Q: A tryptophan lies in the middle of this site, offering its broad ring to a binder. What protein does it belong to?

A: The target is a cellulose binding domain-containing protein from Streptomyces, possibly just one domain of it. The site consists of strands and loops bearing that tryptophan, two others and many small polar side chains. All structures and binding effects here are computed estimates, untested by experiment.

Q: The target sequence is: MLFDGDYNEKPAYDAVLSALGGAGDPGDPGDPGDGASCTATYTRTADWSSGYNGQVTITAGAEPISSWTATVTLPAQQSVSSLWNGTPTWSGNVMTVRPSWNGTLAAGASTSFGFTAAKNGSDAAPAVGSCTAS

The starting design, a 64-residue minibinder, is: GSSDSEEIEREFLRALEELKQDYERENKRRVAAGEDGALAEAKREFIKEQRKLVADYEAKKAAS

A model of the two together, with the target as the first chain:
């Protein structure tokens, strides 16, 4: 078997585009200019006794986006030693991450940023807070 | 000892950092060259390389 999971054949982003952009429909006026949206999901891509690499996948919603902002809360004992494909700013144990080169996404498309964290005695997963698109 | 273990981990973290820097540089190049179609495979390869570095590190730790 050459596939590795249940989700390899479902490119959901095309379906959203066709459902919302039909000809002759002026669109939903309840979405005032902020139709751009994103979701952020976390996975741990590598793990060792003292640390791990995490990845946050940013997926554009029904509209293309030119930028995204994601928040991630680290367990209080953990620290991030490096981050790539994004630019972090910190407030305590919360990082706000913006794109470095990867801010533009077609509707339904995905990108990611990643980081290395030191566990410092905590193996808890970080929490993704929000994803905001423009 | 613990000094050897600290050196093994430092070398590992250095190798991870170099891998990340190369990956980010290549992604910027691919986007600038219009090669957006190669980004998904590059990410899979990068994750595979991360995991290989972890396995090599774990093997060195077990041998020390």
């Amino acid at each position: 078997m050459l596939f590795d999971g249940d989700y390899n054949e479902k490119p959901a982003y095309d379906a959203v585009l066709s459902a919302l952009g039909g000809a002759g429909d002026p669109g939903d006026p309840g979405d005032p200019g902020d139709g751009a949206s994103c979701t952020a999901t976390y996975t741990r891509t590598a793990d060792w006794s003292s640390g791990y690499n995490g990845q946050v996948t940013i997926t554009a919603g029904a509209e293309p986006i030119s930028s995204w902002t994601a928040t991630v809360t680290l367990p209080a004992q953990q620290s991030v030693s490096s981050l790539w494909n994004g630019t972090p700013t910190w407030s305590g144990n919360v990082m706000t991450v913006r794109p470095s080169w990867n801010g533009t996404l077609a509707a339904g498309a995905s990108t990611s940023f990643g980081f290395t964290a030191a566990k410092n005695g905590s193996d808890a997963a970080p929490a993704v807070g929000s994803c905001t698109a423009s | 000892g613990s000094s050897d273990s600290e050196e093994i981990e430092r070398e590992f973290l250095r190798a991870l950092e170099e891998l990340k820097q190369d990956y980010e540089r290549e992604n910027k190049r691919r986007v600038a060259a219009g090669e957006d179609g190669a980004l998904a495979e590059a990410k899979r390869e990068f994750i595979k390389e991360q995991r290989k570095l972890v396995a090599d590190y774990e093997a060195k730790k077990a041998a020390s």

How do they fit together?

A: Two binder helices lie against the site. The binder's Phe12, Leu16, Val54 and Tyr57 gather around the target's Trp48. Its Lys20, Tyr23, Glu24 and Phe46 meet the target's central Trp84, while its Asn27, Lys28 and Val31 cover the target's Trp101. Every swap is made in the binder and compared with the parent sequence, meaning the best design so far.

Q: Can you tell me whether L16F improves or worsens binding?

A: Neither; the prediction is neutral. Leu16, in the first helix, rests against the target's Trp48. Phenylalanine reaches the target's Asn53 and Trp84 instead, and the binder's Gln50 picks up a contact with the target's Ala46. The gains and the loss seem to balance, and leucine stays.

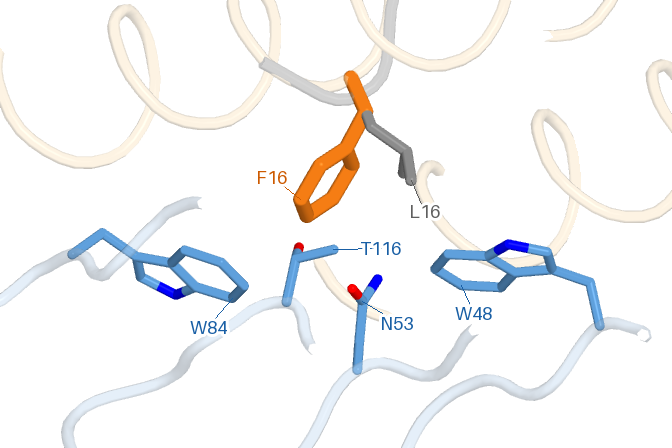
L16F beside the target's Trp48, Asn53 and Trp84, with the old side chain gray, the new one orange and target residues blue. These views use one predicted model apiece and draw its polar contacts as dashes; the text counts only contacts that most of the models share.

Q: Verdict on E24A?

A: Detrimental, in the model. Glu24, in the first helix, lies against the target's Trp84 and Asn85, and hydrogen bonds to Ser100 and the backbone of Asn85. Alanine's methyl group cannot make those bonds. No reliable binding arrangement emerges, which suggests that the glutamate helps hold the binder in place. It is retained.

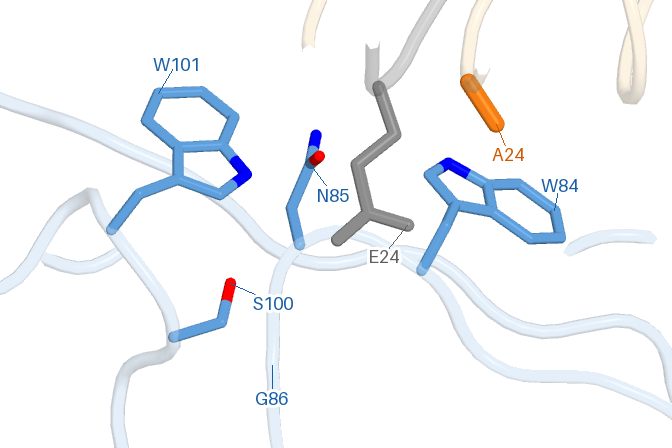
E24A with the target's Trp84, Asn85, Ser100 and Trp101.

Q: Any binding penalty from E17T?

A: None is predicted, and no bonus either. Glu17, in the first helix, hydrogen bonds to the target's Ser82. The shorter threonine makes no lasting contact, and the binder sits differently on the target. That bond may be dispensable, although the altered placement clouds the comparison. The swap is not adopted.

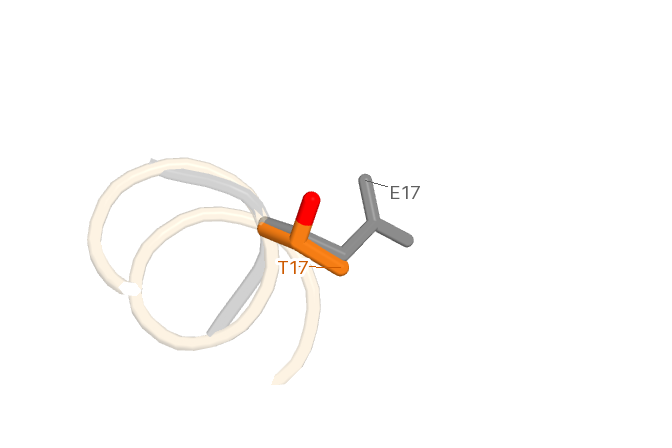
E17T, with the old binder laid onto the new pose and no target residue near enough to draw.

Q: Does E24Y give better affinity than the parent sequence has?

A: No, far poorer predicted affinity. An aromatic ring might seem a natural partner for the target's Trp84, but the model finds no convincing placement for this binder. Tyrosine probably cannot reproduce the carboxylate's hydrogen bonds to the target's Asn85 backbone and Ser100, and its bulk may add to the trouble. Glu24 remains.

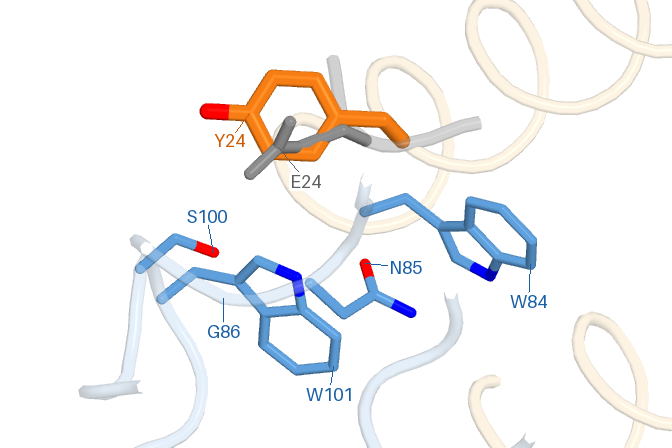
E24Y with the target's Trp84, Asn85, Ser100 and Trp101.

Q: Does K43E improve or worsen binding?

A: It greatly improves predicted binding. Lys43, in the second helix, leans on the target's Gln55. Glutamate instead hydrogen bonds to the target's Ser112, on a strand. A carboxylate is a good acceptor for a serine hydroxyl, so this bond plausibly contributes, though the reversed charge could matter too. K43E enters the parent sequence.

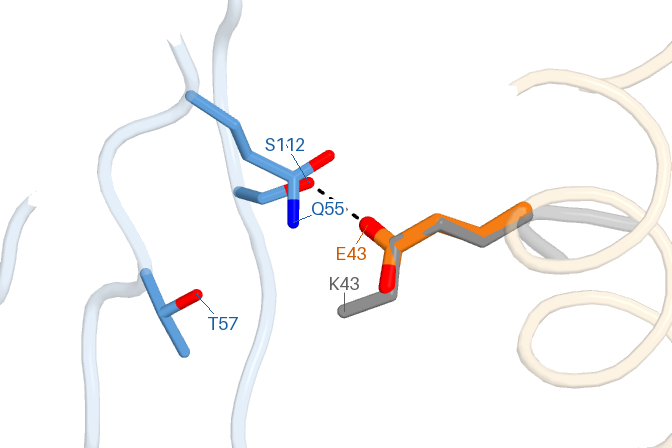
K43E with the target's Gln55, Thr57 and Ser112.

Q: Verdict on R51E?

A: Strongly detrimental, by prediction. Arg51, in the second helix, hydrogen bonds to the backbone of the target's Thr45, presumably donating to its carbonyl oxygen. Glutamate cannot act as that donor and only grazes Thr45. Its negative charge may also be unwelcome near the target's Asp47. Arginine is kept.

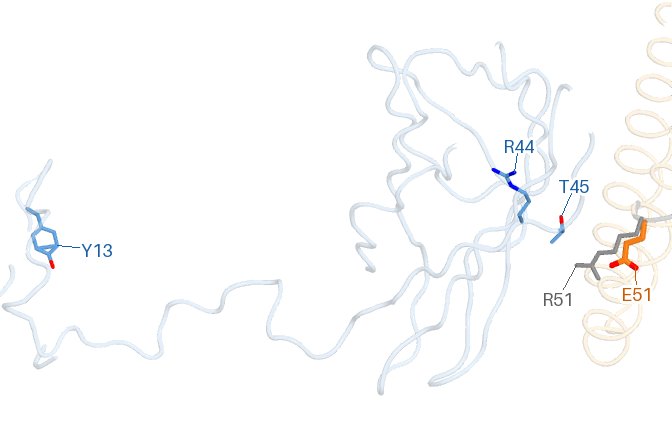
R51E with the target's Tyr13, Arg44 and Thr45.

Q: Any binding penalty from F46H?

A: None; the model gives it a bonus. Phe46, in the second helix, sits against the target's Trp84, and histidine does the same. A smaller, more polar ring may suit a surface with so many polar neighbors, but the contacts themselves do not explain the gain. F46H joins K43E in the parent sequence.

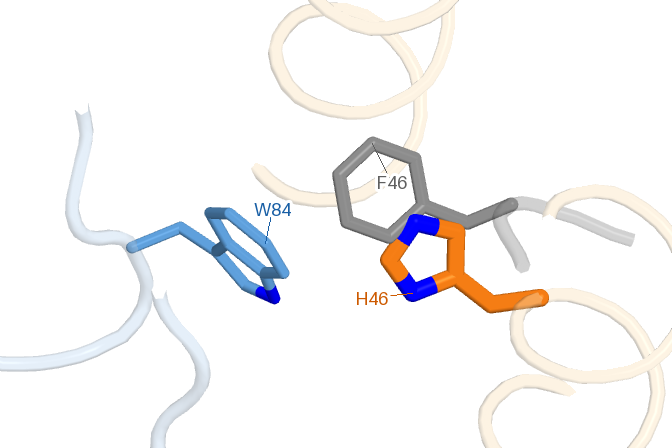
F46H beside the target's Trp84.

Q: Does R51K give better affinity than the parent sequence has?

A: No, about equal computed affinity. Lysine gives up arginine's backbone hydrogen bond but still lies against the target's Thr45, and the binder's Glu43 adds a contact with the target's Gln55. Since lysine is tolerated and glutamate is not, a long, positive side chain probably matters more here than that particular bond. Arg51 stays.

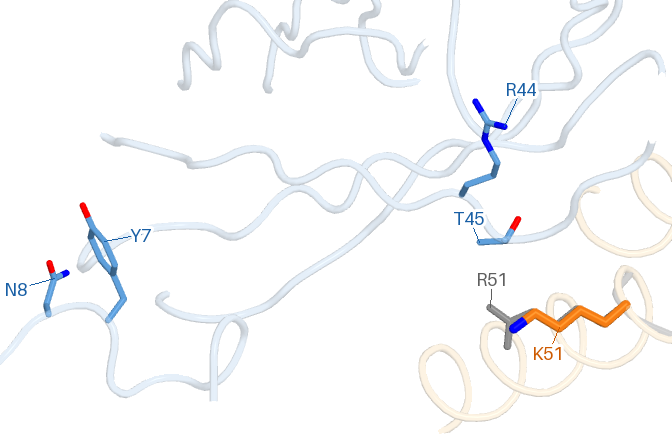
R51K with the target's Tyr7, Asn8, Arg44 and Thr45.

Q: Can you tell me whether K20G improves or worsens binding?

A: It improves it, according to the model. Lys20, in the first helix, hydrogen bonds to the target's Ser82 and touches Trp84, whereas glycine hardly reaches that ring. The binder's Glu17 also goes from hydrogen bonding with Ser82 to simply touching it. However, the binder's Glu24 regains its contact with the target's Asn85 and its bond to Ser100. Removing the lysine may let the helix settle more favorably, despite glycine's usual cost to helix stability. K20G is carried forward.

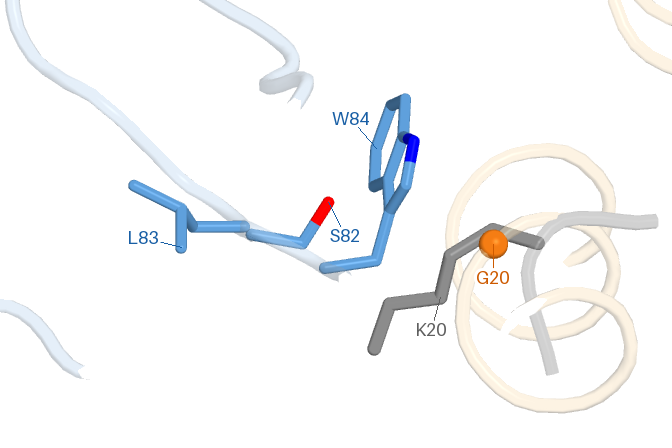
K20G with the target's Ser82, Leu83 and Trp84.

Q: Verdict on A59R?

A: Neutral, as modeled. Position 59 lies late in the second helix, and neither alanine nor arginine makes a consistent contact with the target. The added length and charge apparently find nothing to engage, so the parent sequence is unchanged.

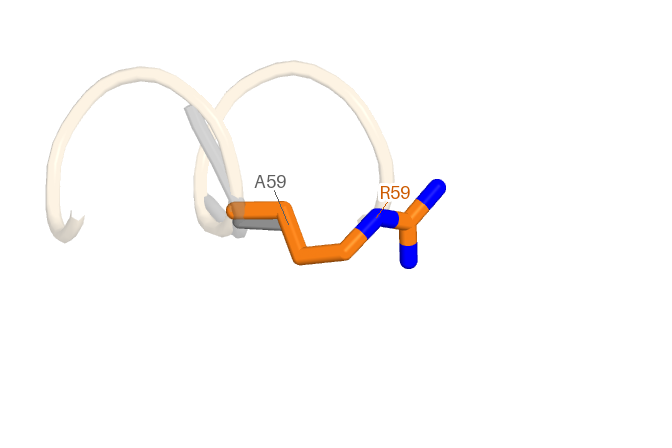
A59R, with no target residue close enough to be shown.

Q: Any binding penalty from F12L?

A: None is expected, nor any bonus. Phe12, in the first helix, rests on the target's Trp48, and leucine keeps that contact. A sizable hydrophobic side chain seems sufficient to cover this part of the ring, aromatic or not. Phe12 is left in place.

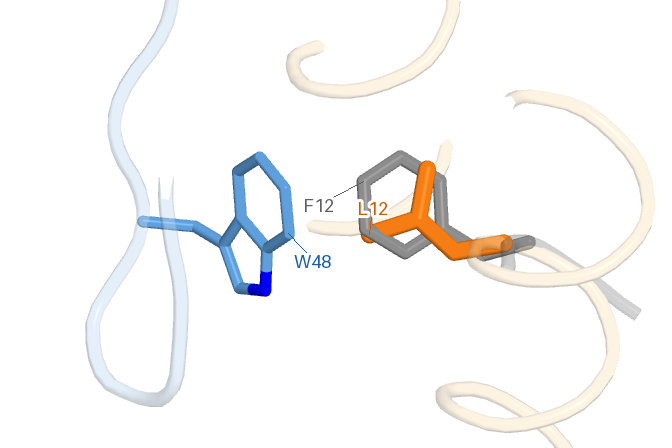
F12L beside the target's Trp48.

Q: Does V31E give better affinity than the parent sequence has?

A: No, predicted affinity is about the same. Val31, toward the end of the first helix, touches Trp101 in a target loop, and so does glutamate. Its methylene groups can probably lie on the ring while the charge stays in water. The parent sequence keeps valine.

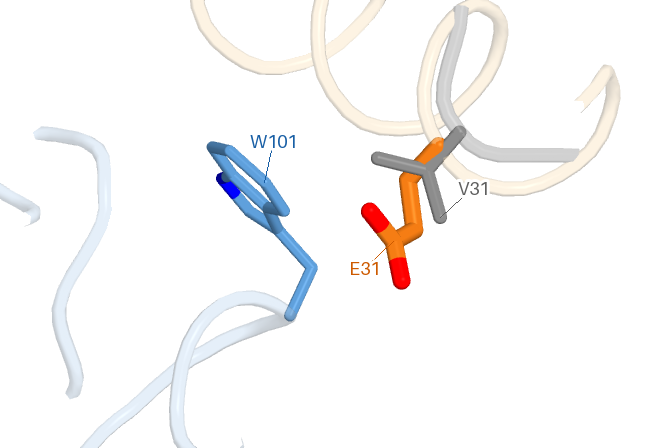
V31E beside the target's Trp101.

Q: Does L16Y improve or worsen binding?

A: It worsens predicted binding sharply. Like phenylalanine, tyrosine leaves the target's Trp48 for Asn53 and Trp84, but this time the binder shifts. Its Ile47 loses touch with the target's Thr45, and its Gln50 loses both the hydrogen bond to Thr45 and the packing against Asn53. The extra hydroxyl may be hard to accommodate, though the parent sequence has also changed since the phenylalanine step. Leu16 is retained.

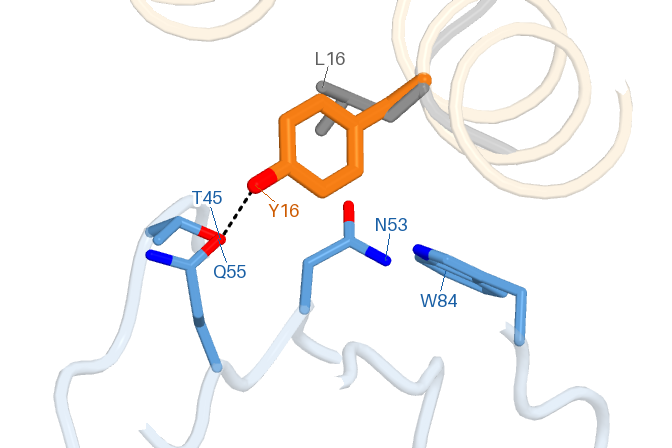
L16Y with the target's Thr45, Asn53, Gln55 and Trp84, the old binder laid onto the new pose.

Q: Verdict on E17Q?

A: Computed to be neutral. In the current parent sequence, Glu17 just rests against the target's Ser82. Glutamine has nearly the same shape and does likewise. Together with the threonine result, this suggests that the negative charge contributes little here. The swap is not taken up.

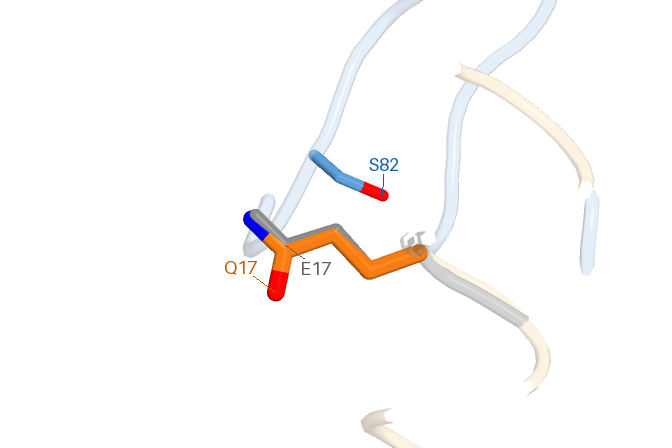
E17Q beside the target's Ser82.

Q: Any binding penalty from V54A?

A: None in the prediction, and no bonus either. Val54, in the second helix, presses on the target's Trp48, while alanine only brushes Asp47 and Trp48. Neighbors may compensate: the binder's Arg51 now touches the target's Ala46, and its Glu58 meets Trp48 and hydrogen bonds to the target's Ser49 backbone. Valine stays.

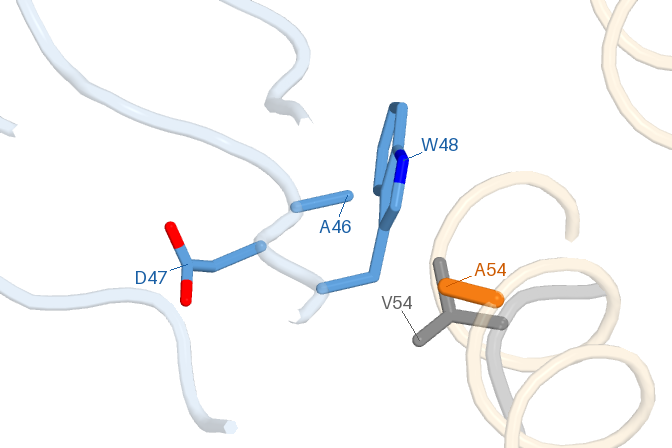
V54A with the target's Ala46, Asp47 and Trp48.

Q: Does E58D give better affinity than the parent sequence has?

A: No, roughly equal modeled affinity. Glu58, in the second helix, skims the target's Asp47 and Trp48, and the shorter aspartate skims only Trp48. The binder's Lys61 loses a hydrogen bond to the target's Ser49, while its Tyr23 gains contact with the target's Asn85. These changes appear minor or offsetting, and Glu58 remains.

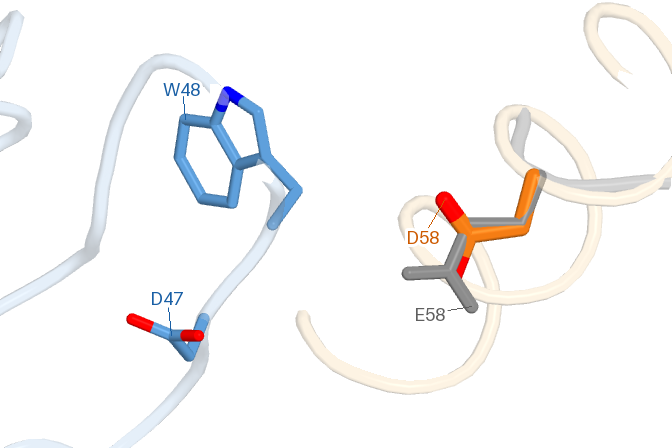
E58D with the target's Asp47 and Trp48.

Q: Can you tell me whether E24K improves or worsens binding?

A: It is predicted to worsen it greatly. Glu24 now fits against the target's Trp84, Asn85 and Trp101, with hydrogen bonds to the Asn85 backbone and Ser100. Lysine makes only glancing contact with them. Its ammonium group cannot accept hydrogen bonds, a likely problem where a backbone NH and a serine hydroxyl can donate them. Glutamate is kept.

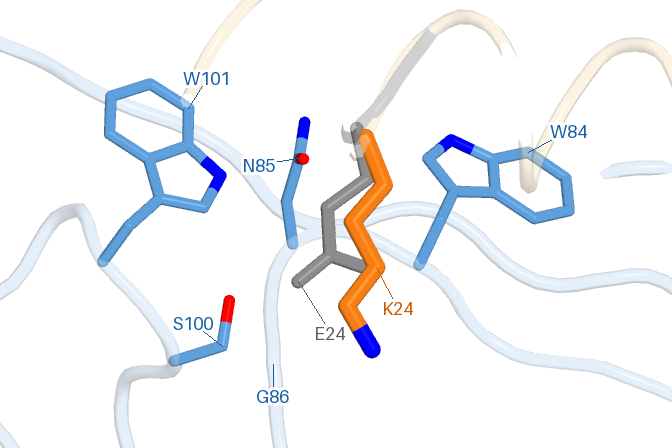
E24K with the target's Trp84, Asn85, Ser100 and Trp101.

Q: Which design comes out best overall?

A: The one carrying K20G/K43E/F46H. It is predicted to bind far better than the starting design, with a confidently modeled interface.

Its sequence is: GSSDSEEIEREFLRALEELGQDYERENKRRVAAGEDGALAEAEREHIKEQRKLVADYEAKKAAS

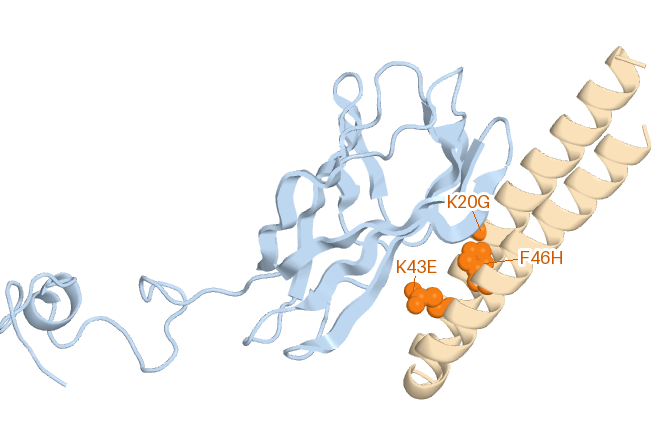
The whole final complex, with the target pale blue, the binder pale orange and the side chains that differ from the start as orange spheres.

Q: What does this target want from a binder?

A: The predictions favor a binder that covers the three tryptophans and anchors itself through well-placed polar groups. The clearest preference is glutamate at binder position 24, bonding to the target's Asn85 backbone and Ser100. Glutamate at 43, facing the target's Ser112, brings the largest predicted gain. Position 51 favors arginine or lysine beside the target's Thr45, where the binder's Ile47 and Gln50 also sit.

Around the target's Trp48, the models favor hydrophobic side chains, with phenylalanine or leucine at binder position 12 and leucine at 16, supported by Tyr57. Near the target's Trp84, which the binder's Tyr23 covers, they prefer glycine to lysine at 20 and histidine to phenylalanine at 46. The target's Trp101 is covered by the binder's Asn27, Lys28, Val31 and Leu39. Binder positions 17, 31, 54, 58 and 59 tolerate the swaps tried.

The predictions argue against alanine, tyrosine or lysine at binder position 24, glutamate at 51, and tyrosine at 16, where the larger side chain appears to pull the second helix off its contacts.